Editing a minibinder against a Bacillota nucleotidyltransferase

The target is a nucleotidyltransferase (nucleotide binding domain protein) from Bacillota: MNIERLREKREAYRKAVLRLKEALDEDSSNPLLYDGVIQRFEFTYELAWKLMKAYLEYEGIAEVSSPRAAFKEAFAAGLIFEGDVWIDMIGDRNLAAHTYNEEMAKEIYGRIKEKYFKQFVAFGARMAEVTK

The starting binder has 64 residues: MSIPLDEFERLLRAILRADAEGDEEEARRVLRELLKHVSIEAILSYLEFMGFEPPEAVKEAAAQ

The site is mostly helical. From binder helix 3, F49 meets target Y13, R14, V17, V121, G124 and A125, with binder Y46 and M50 alongside. On binder helix 1, L5 lies against target E82, K118, Q119 and A122, and D6 forms a salt bridge with target K118.

Nothing here has been made or tested; all structures and binding effects are computed. Each step edits the reference, meaning the best binder so far, and is compared with it.

1. Problem: What does F49I+M50H, on helix 3, do? Solution: Computed binding goes down sharply. The reference has a broad contact at F49 and rests M50 against target K21 and V121, whereas the variant cannot be placed reliably. Lost hydrophobic contact is a plausible cause, though neither edit is isolated.

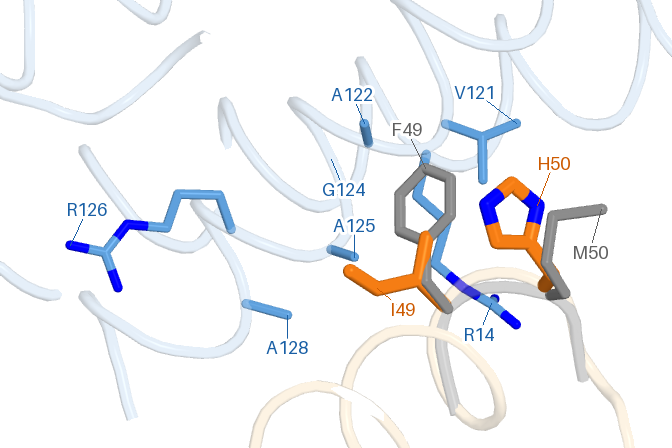
F49I+M50H laid onto the earlier pose, with old side chains gray, new ones orange and target residues, including R14, V121 and A125, blue. In every panel, a dashed line is a polar contact in that particular model; the description keeps to bonds found in a majority of the models.

2. Problem: What about S45F+F49I, a helical turn apart? Solution: Computed binding goes up greatly, and this becomes the reference. Where S45 only grazes the target, F45 lies against target R14, V121, G124 and A125, previously covered by F49, while I49 meets target V17 and L18. The binder shifts, gaining a backbone hydrogen bond between its S39 and target E129 and losing one between its L5 and target E82. The small target residues G124 and A125 probably leave room for a ring, but the credit belongs to the pair of edits.

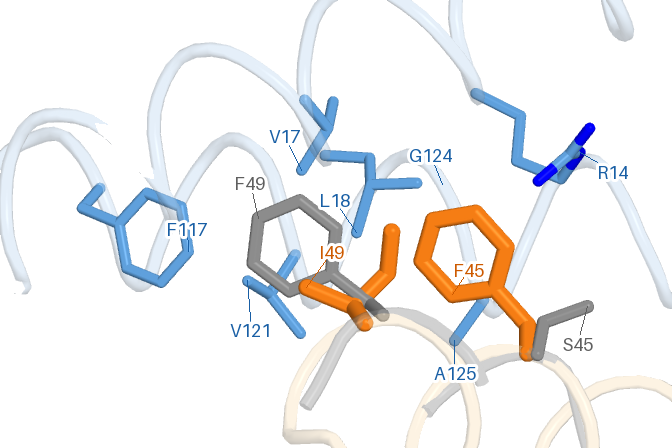
S45F+F49I, with the old binder laid onto the new pose, near target R14, V17, L18, V121, G124 and A125.

3. Problem: How do two tryptophans on helix 3, A42W+F45W, fare? Solution: They are predicted to be very harmful. A42 ordinarily touches target A125 beside the F45 ring, and enlarging both leaves no dependable binding mode. Crowding is likely, although either edit could be responsible.

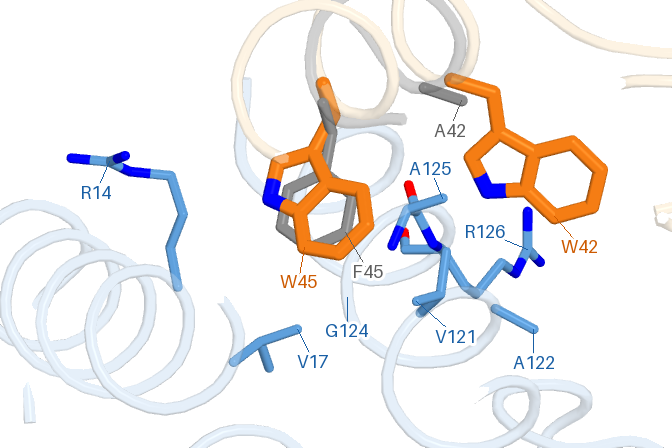
A42W+F45W near target R14, V121, G124 and A125.

4. Problem: What follows from S39D+A42E, in a loop and helix 3? Solution: Computed binding drops steeply. In the reference, S39 hydrogen-bonds to target E129 and A42 touches target A125; the variant's position is uncertain. The new acids may be repelled by target E129.

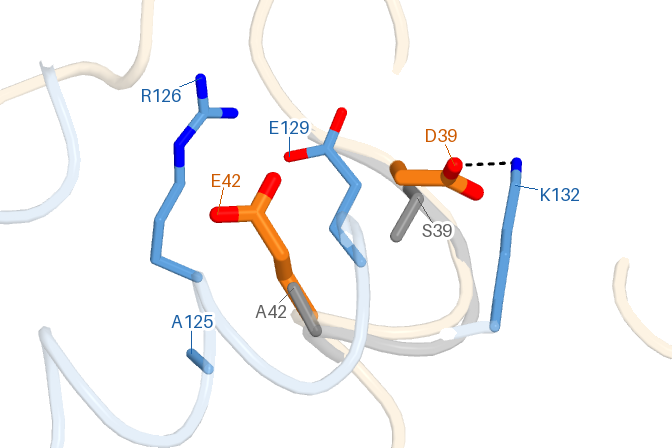
S39D+A42E near target A125, R126, E129 and K132.

5. Problem: What does L5M+F45T, spanning helices 1 and 3, do? Solution: The pair is predicted to be severely harmful. No trustworthy arrangement replaces the contacts of L5 with target K118 and of F45 around target G124. Losing the ring may explain this, but the edits are not separated here.

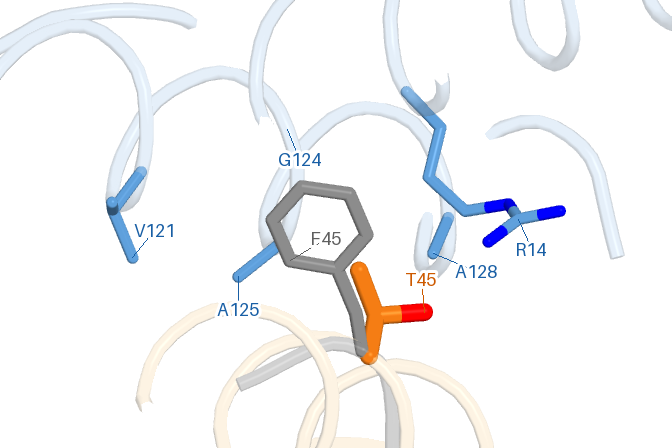
F45T near target R14, V121, G124 and A125.

6. Problem: What happens with F45T alone? Solution: Computed binding again falls a long way. Even with L5 intact, the binder has no reliable placement. Threonine is presumably too short and polar to cover the surface between target R14 and V121 as phenylalanine does.

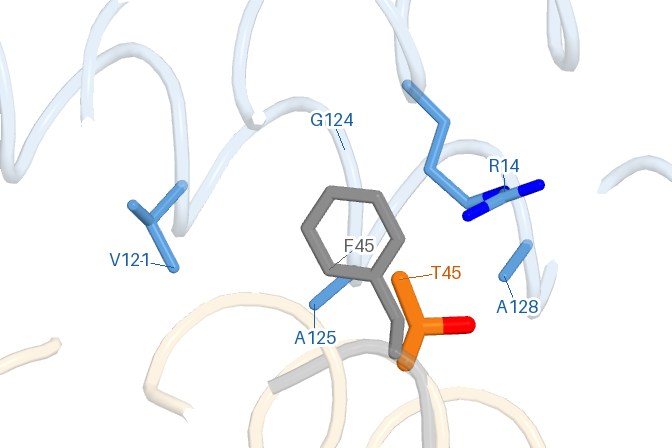
F45T beside target R14, V121, G124, A125 and A128.

7. Problem: How does V38E+I49W, in a loop and helix 3, compare? Solution: It is predicted to do great harm. In the reference, V38 only brushes target E129 and I49 fits against target V17 and L18; the variant's contacts cannot be assigned. Charge repulsion at position 38 or excess bulk at 49 could be responsible.

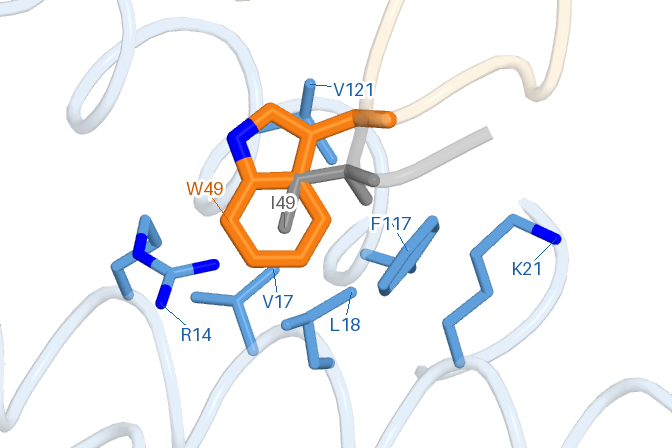
I49W near target V17, L18, K21 and F117.

8. Problem: What is the effect of A42Q+Y46H on helix 3? Solution: Computed binding goes down. Q42 keeps the contact with target A125 and adds target E129, while H46, like tyrosine, touches target V121. Other contacts rearrange, and binder S39 loses its backbone hydrogen bond to target E129. That loss may outweigh the added packing.

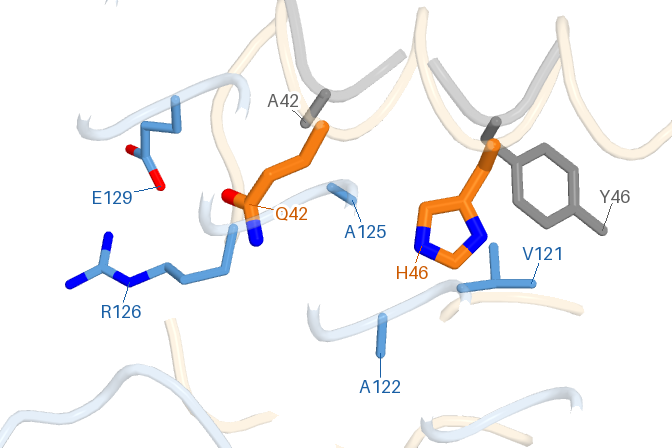
A42Q+Y46H near target V121, A125 and E129.

9. Problem: What does F45A, exchanging the aromatic side chain for a methyl group, do? Solution: The edit is predicted to be highly harmful. Without the ring against target R14, V121, G124 and A125, no clear binding mode emerges. Alanine is nonpolar, so threonine's polarity is probably not the whole explanation for step 6.

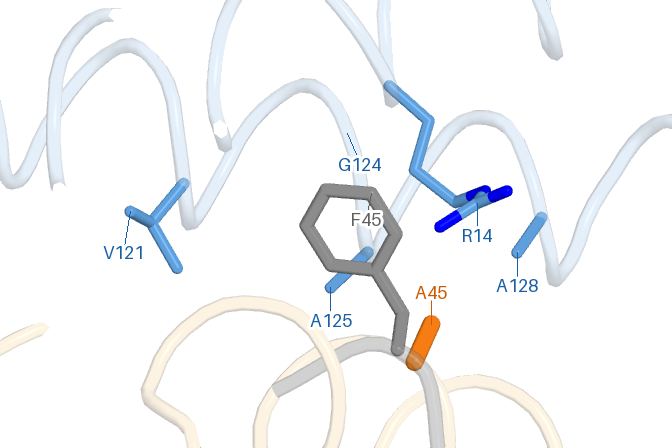
F45A near target R14, V121, G124 and A125.

10. Problem: How does F45S+I49L, on helix 3, fare? Solution: Computed binding declines. Of the ring's partners, S45 keeps only target A125. L49 retains target V17 and L18 and also reaches target V121 and G124, while binder E9 gains a salt bridge with target K118. Leucine may partly cover the vacated surface, which could explain why this loss is milder than with F45A or F45T.

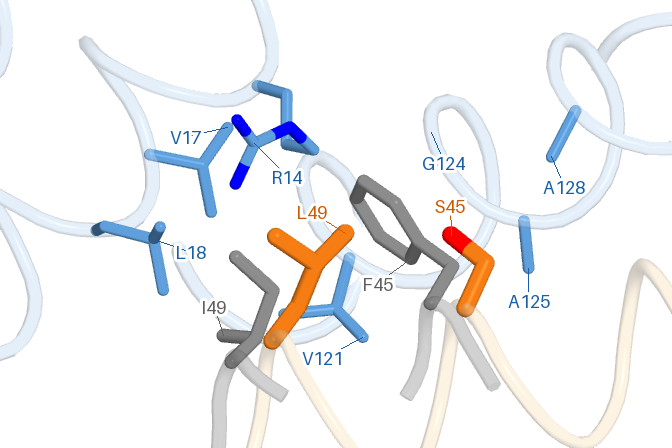
F45S+I49L near target V17, L18, V121, G124 and A125.

11. Problem: What comes of shortening two helix 3 side chains with E41D+Y46V? Solution: The pair is predicted to be helpful and is carried into the reference. D41 keeps the contact with target A128 but gives up target K132, and V46 only skims target V121, which tyrosine lay against. Binder L5, E48 and I49 gain contacts with target V121, L18 and F117, respectively, while binder M50 leaves target K21. Smaller side chains may let their neighbors settle closer, though neither edit is tested alone.

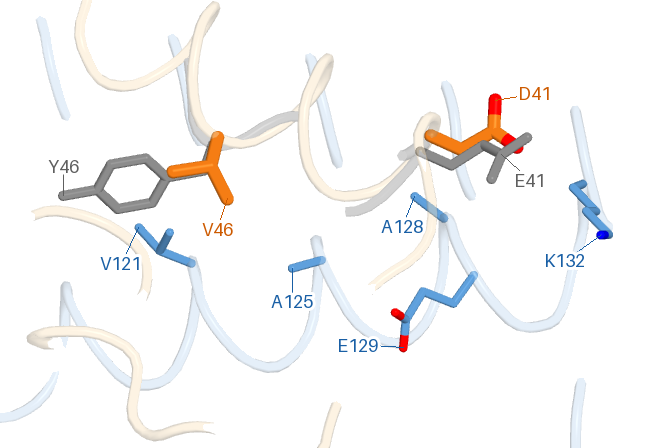
E41D+Y46V near target V121, A125, A128 and K132.

12. Problem: What does F45V do in this reference? Solution: Computed binding goes down heavily. The ring's contacts with target R14, V121, G124 and A125 give way to an uncertain placement. Valine is hydrophobic, but its short, branched shape seems a poor substitute for a flat ring.

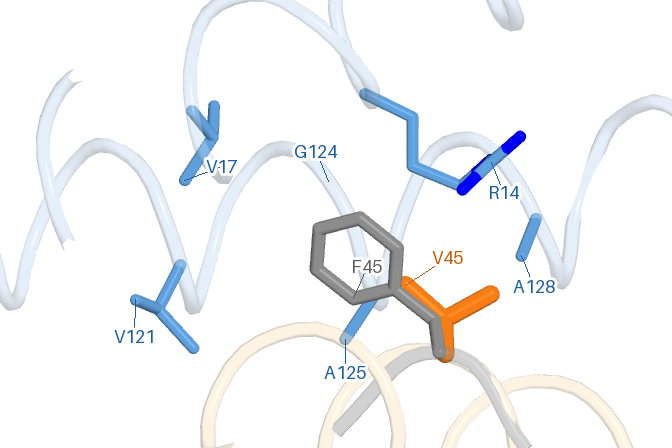
F45V near target R14, V121, G124 and A125.

13. Problem: What about F45T+I49L? Solution: This combination is predicted to be very harmful. The reference holds F45 over target G124 and I49 against target V17, L18 and F117, but the variant has no convincing fit. Any compensation from leucine in step 10 does not appear to extend to threonine in this reference.

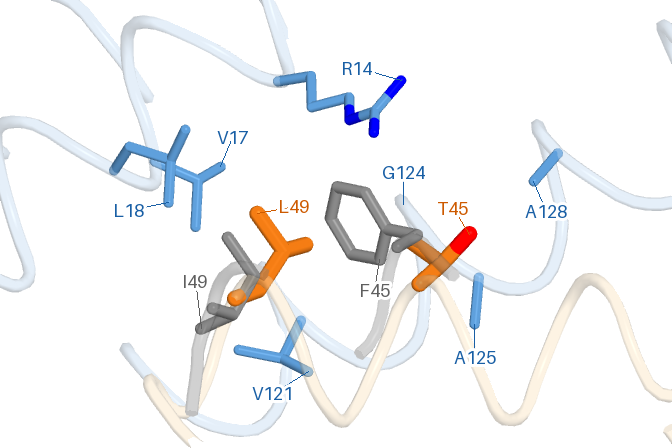
F45T+I49L near target R14, V17, L18, V121 and G124.

14. Problem: How does S39Y+D41Q, where the loop meets helix 3, compare? Solution: Computed binding is far lower. Yet Y39 preserves the backbone hydrogen bond and packing with target E129, Q41 still meets target A128, and both add target K132. These contacts do not explain the loss.

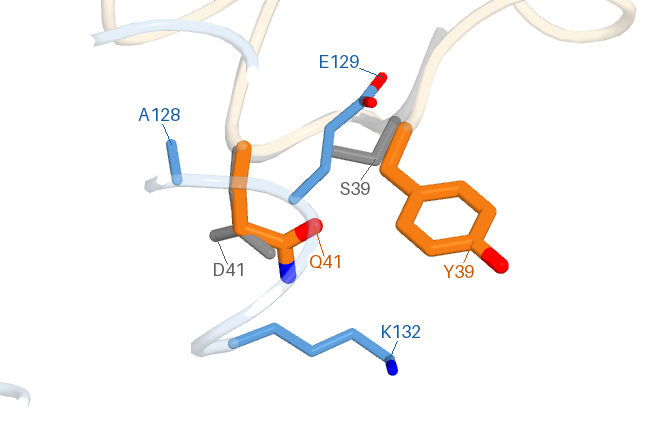
S39Y+D41Q near target A128, E129 and K132.

15. Problem: What does L5F, on helix 1, do? Solution: Computed binding goes up, and the edit joins the reference. F5 keeps leucine's contacts with target K118 and V121 and extends to target A122. Binder D41 also gains a salt bridge with target K132, and binder V46 settles against target V121. The larger ring probably covers this partly nonpolar surface more fully.

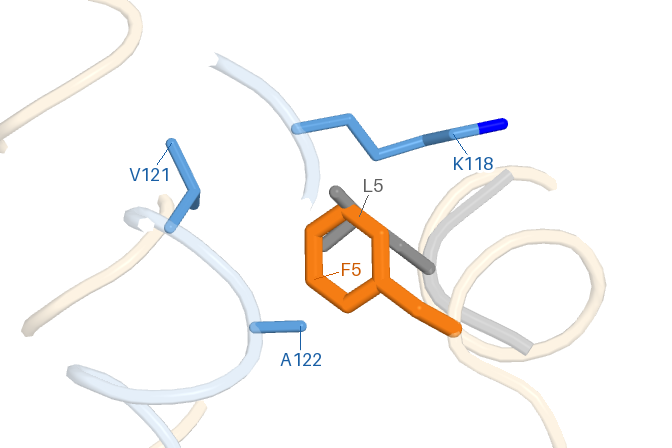
L5F near target K118, V121 and A122.

16. Problem: What follows from F45R, which adds a positive charge to helix 3? Solution: It is predicted to be strongly harmful. With the ring's contacts removed, the binder cannot be positioned with any certainty. Arginine probably suits neither the nonpolar surface at target V121 and A125 nor the like charge of target R14.

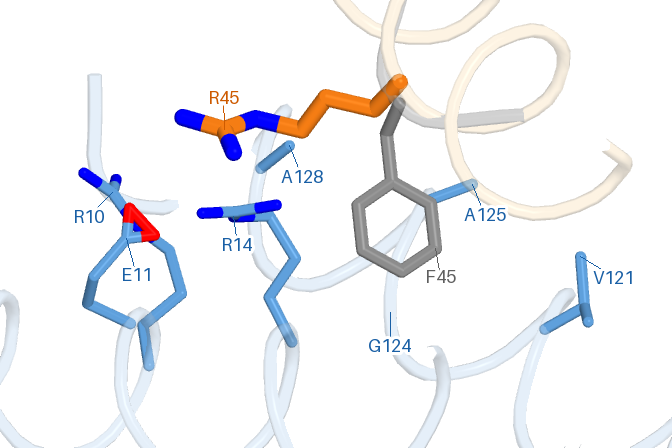
F45R near target R10, E11, R14, V121 and A125.

17. Problem: How does V38Y+E48W, in the loop and helix 3, fare? Solution: Computed binding falls sharply. Y38 reaches target A125, whereas valine only brushes target E129. W48 still touches target R14 and L18 but cannot form glutamate's salt bridge with that arginine. The bridge from binder D41 to target K132 also disappears, as does the packing of binder S39 against target E129. The lost charge pairs may explain the result, although the edits are not separated.

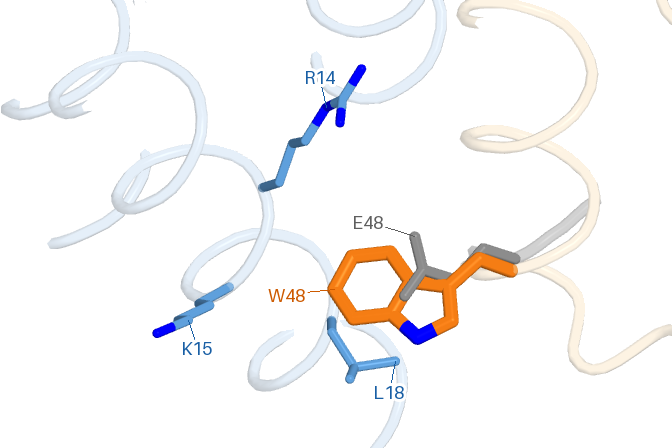
E48W near target R14, K15 and L18.

The best design is the reference from step 15, carrying L5F+E41D+S45F+Y46V+F49I. Its predicted binding is far better than that of the starting binder, and its interface is modelled with confidence.

Its sequence is: MSIPFDEFERLLRAILRADAEGDEEEARRVLRELLKHVSIDAILFVLEIMGFEPPEAVKEAAAQ

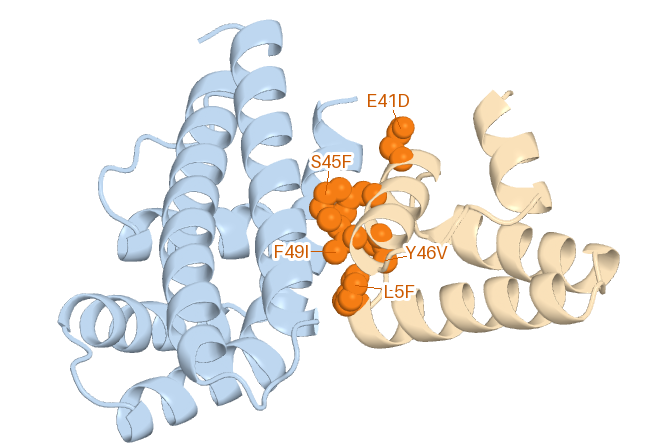
The whole final complex, with the target pale blue, the binder pale orange and side chains that differ from the start as orange spheres.

Against this target, the predictions favor above all a phenylalanine at binder position 45, lying across target R14, V121, G124 and A125. Beside it they favor isoleucine at 49, against target V17, L18 and F117, and a second phenylalanine at 5, against target K118, V121 and A122. Compact side chains at binder positions 41, 42 and 46 suit this arrangement, though the evidence for them comes from paired edits.

Around that core, the favored design keeps a backbone hydrogen bond between binder S39 and target E129, and pairs its acids D6, D41 and E48 with target K118, K132 and R14, respectively. The predictions argue against alanine, threonine, valine or arginine at binder position 45. With less certainty about the individual edits, they also argue against bulky residues at 42 and 49, new acids at 38, 39 and 42 near target E129, and trading the acids at 41 and 48 for uncharged side chains.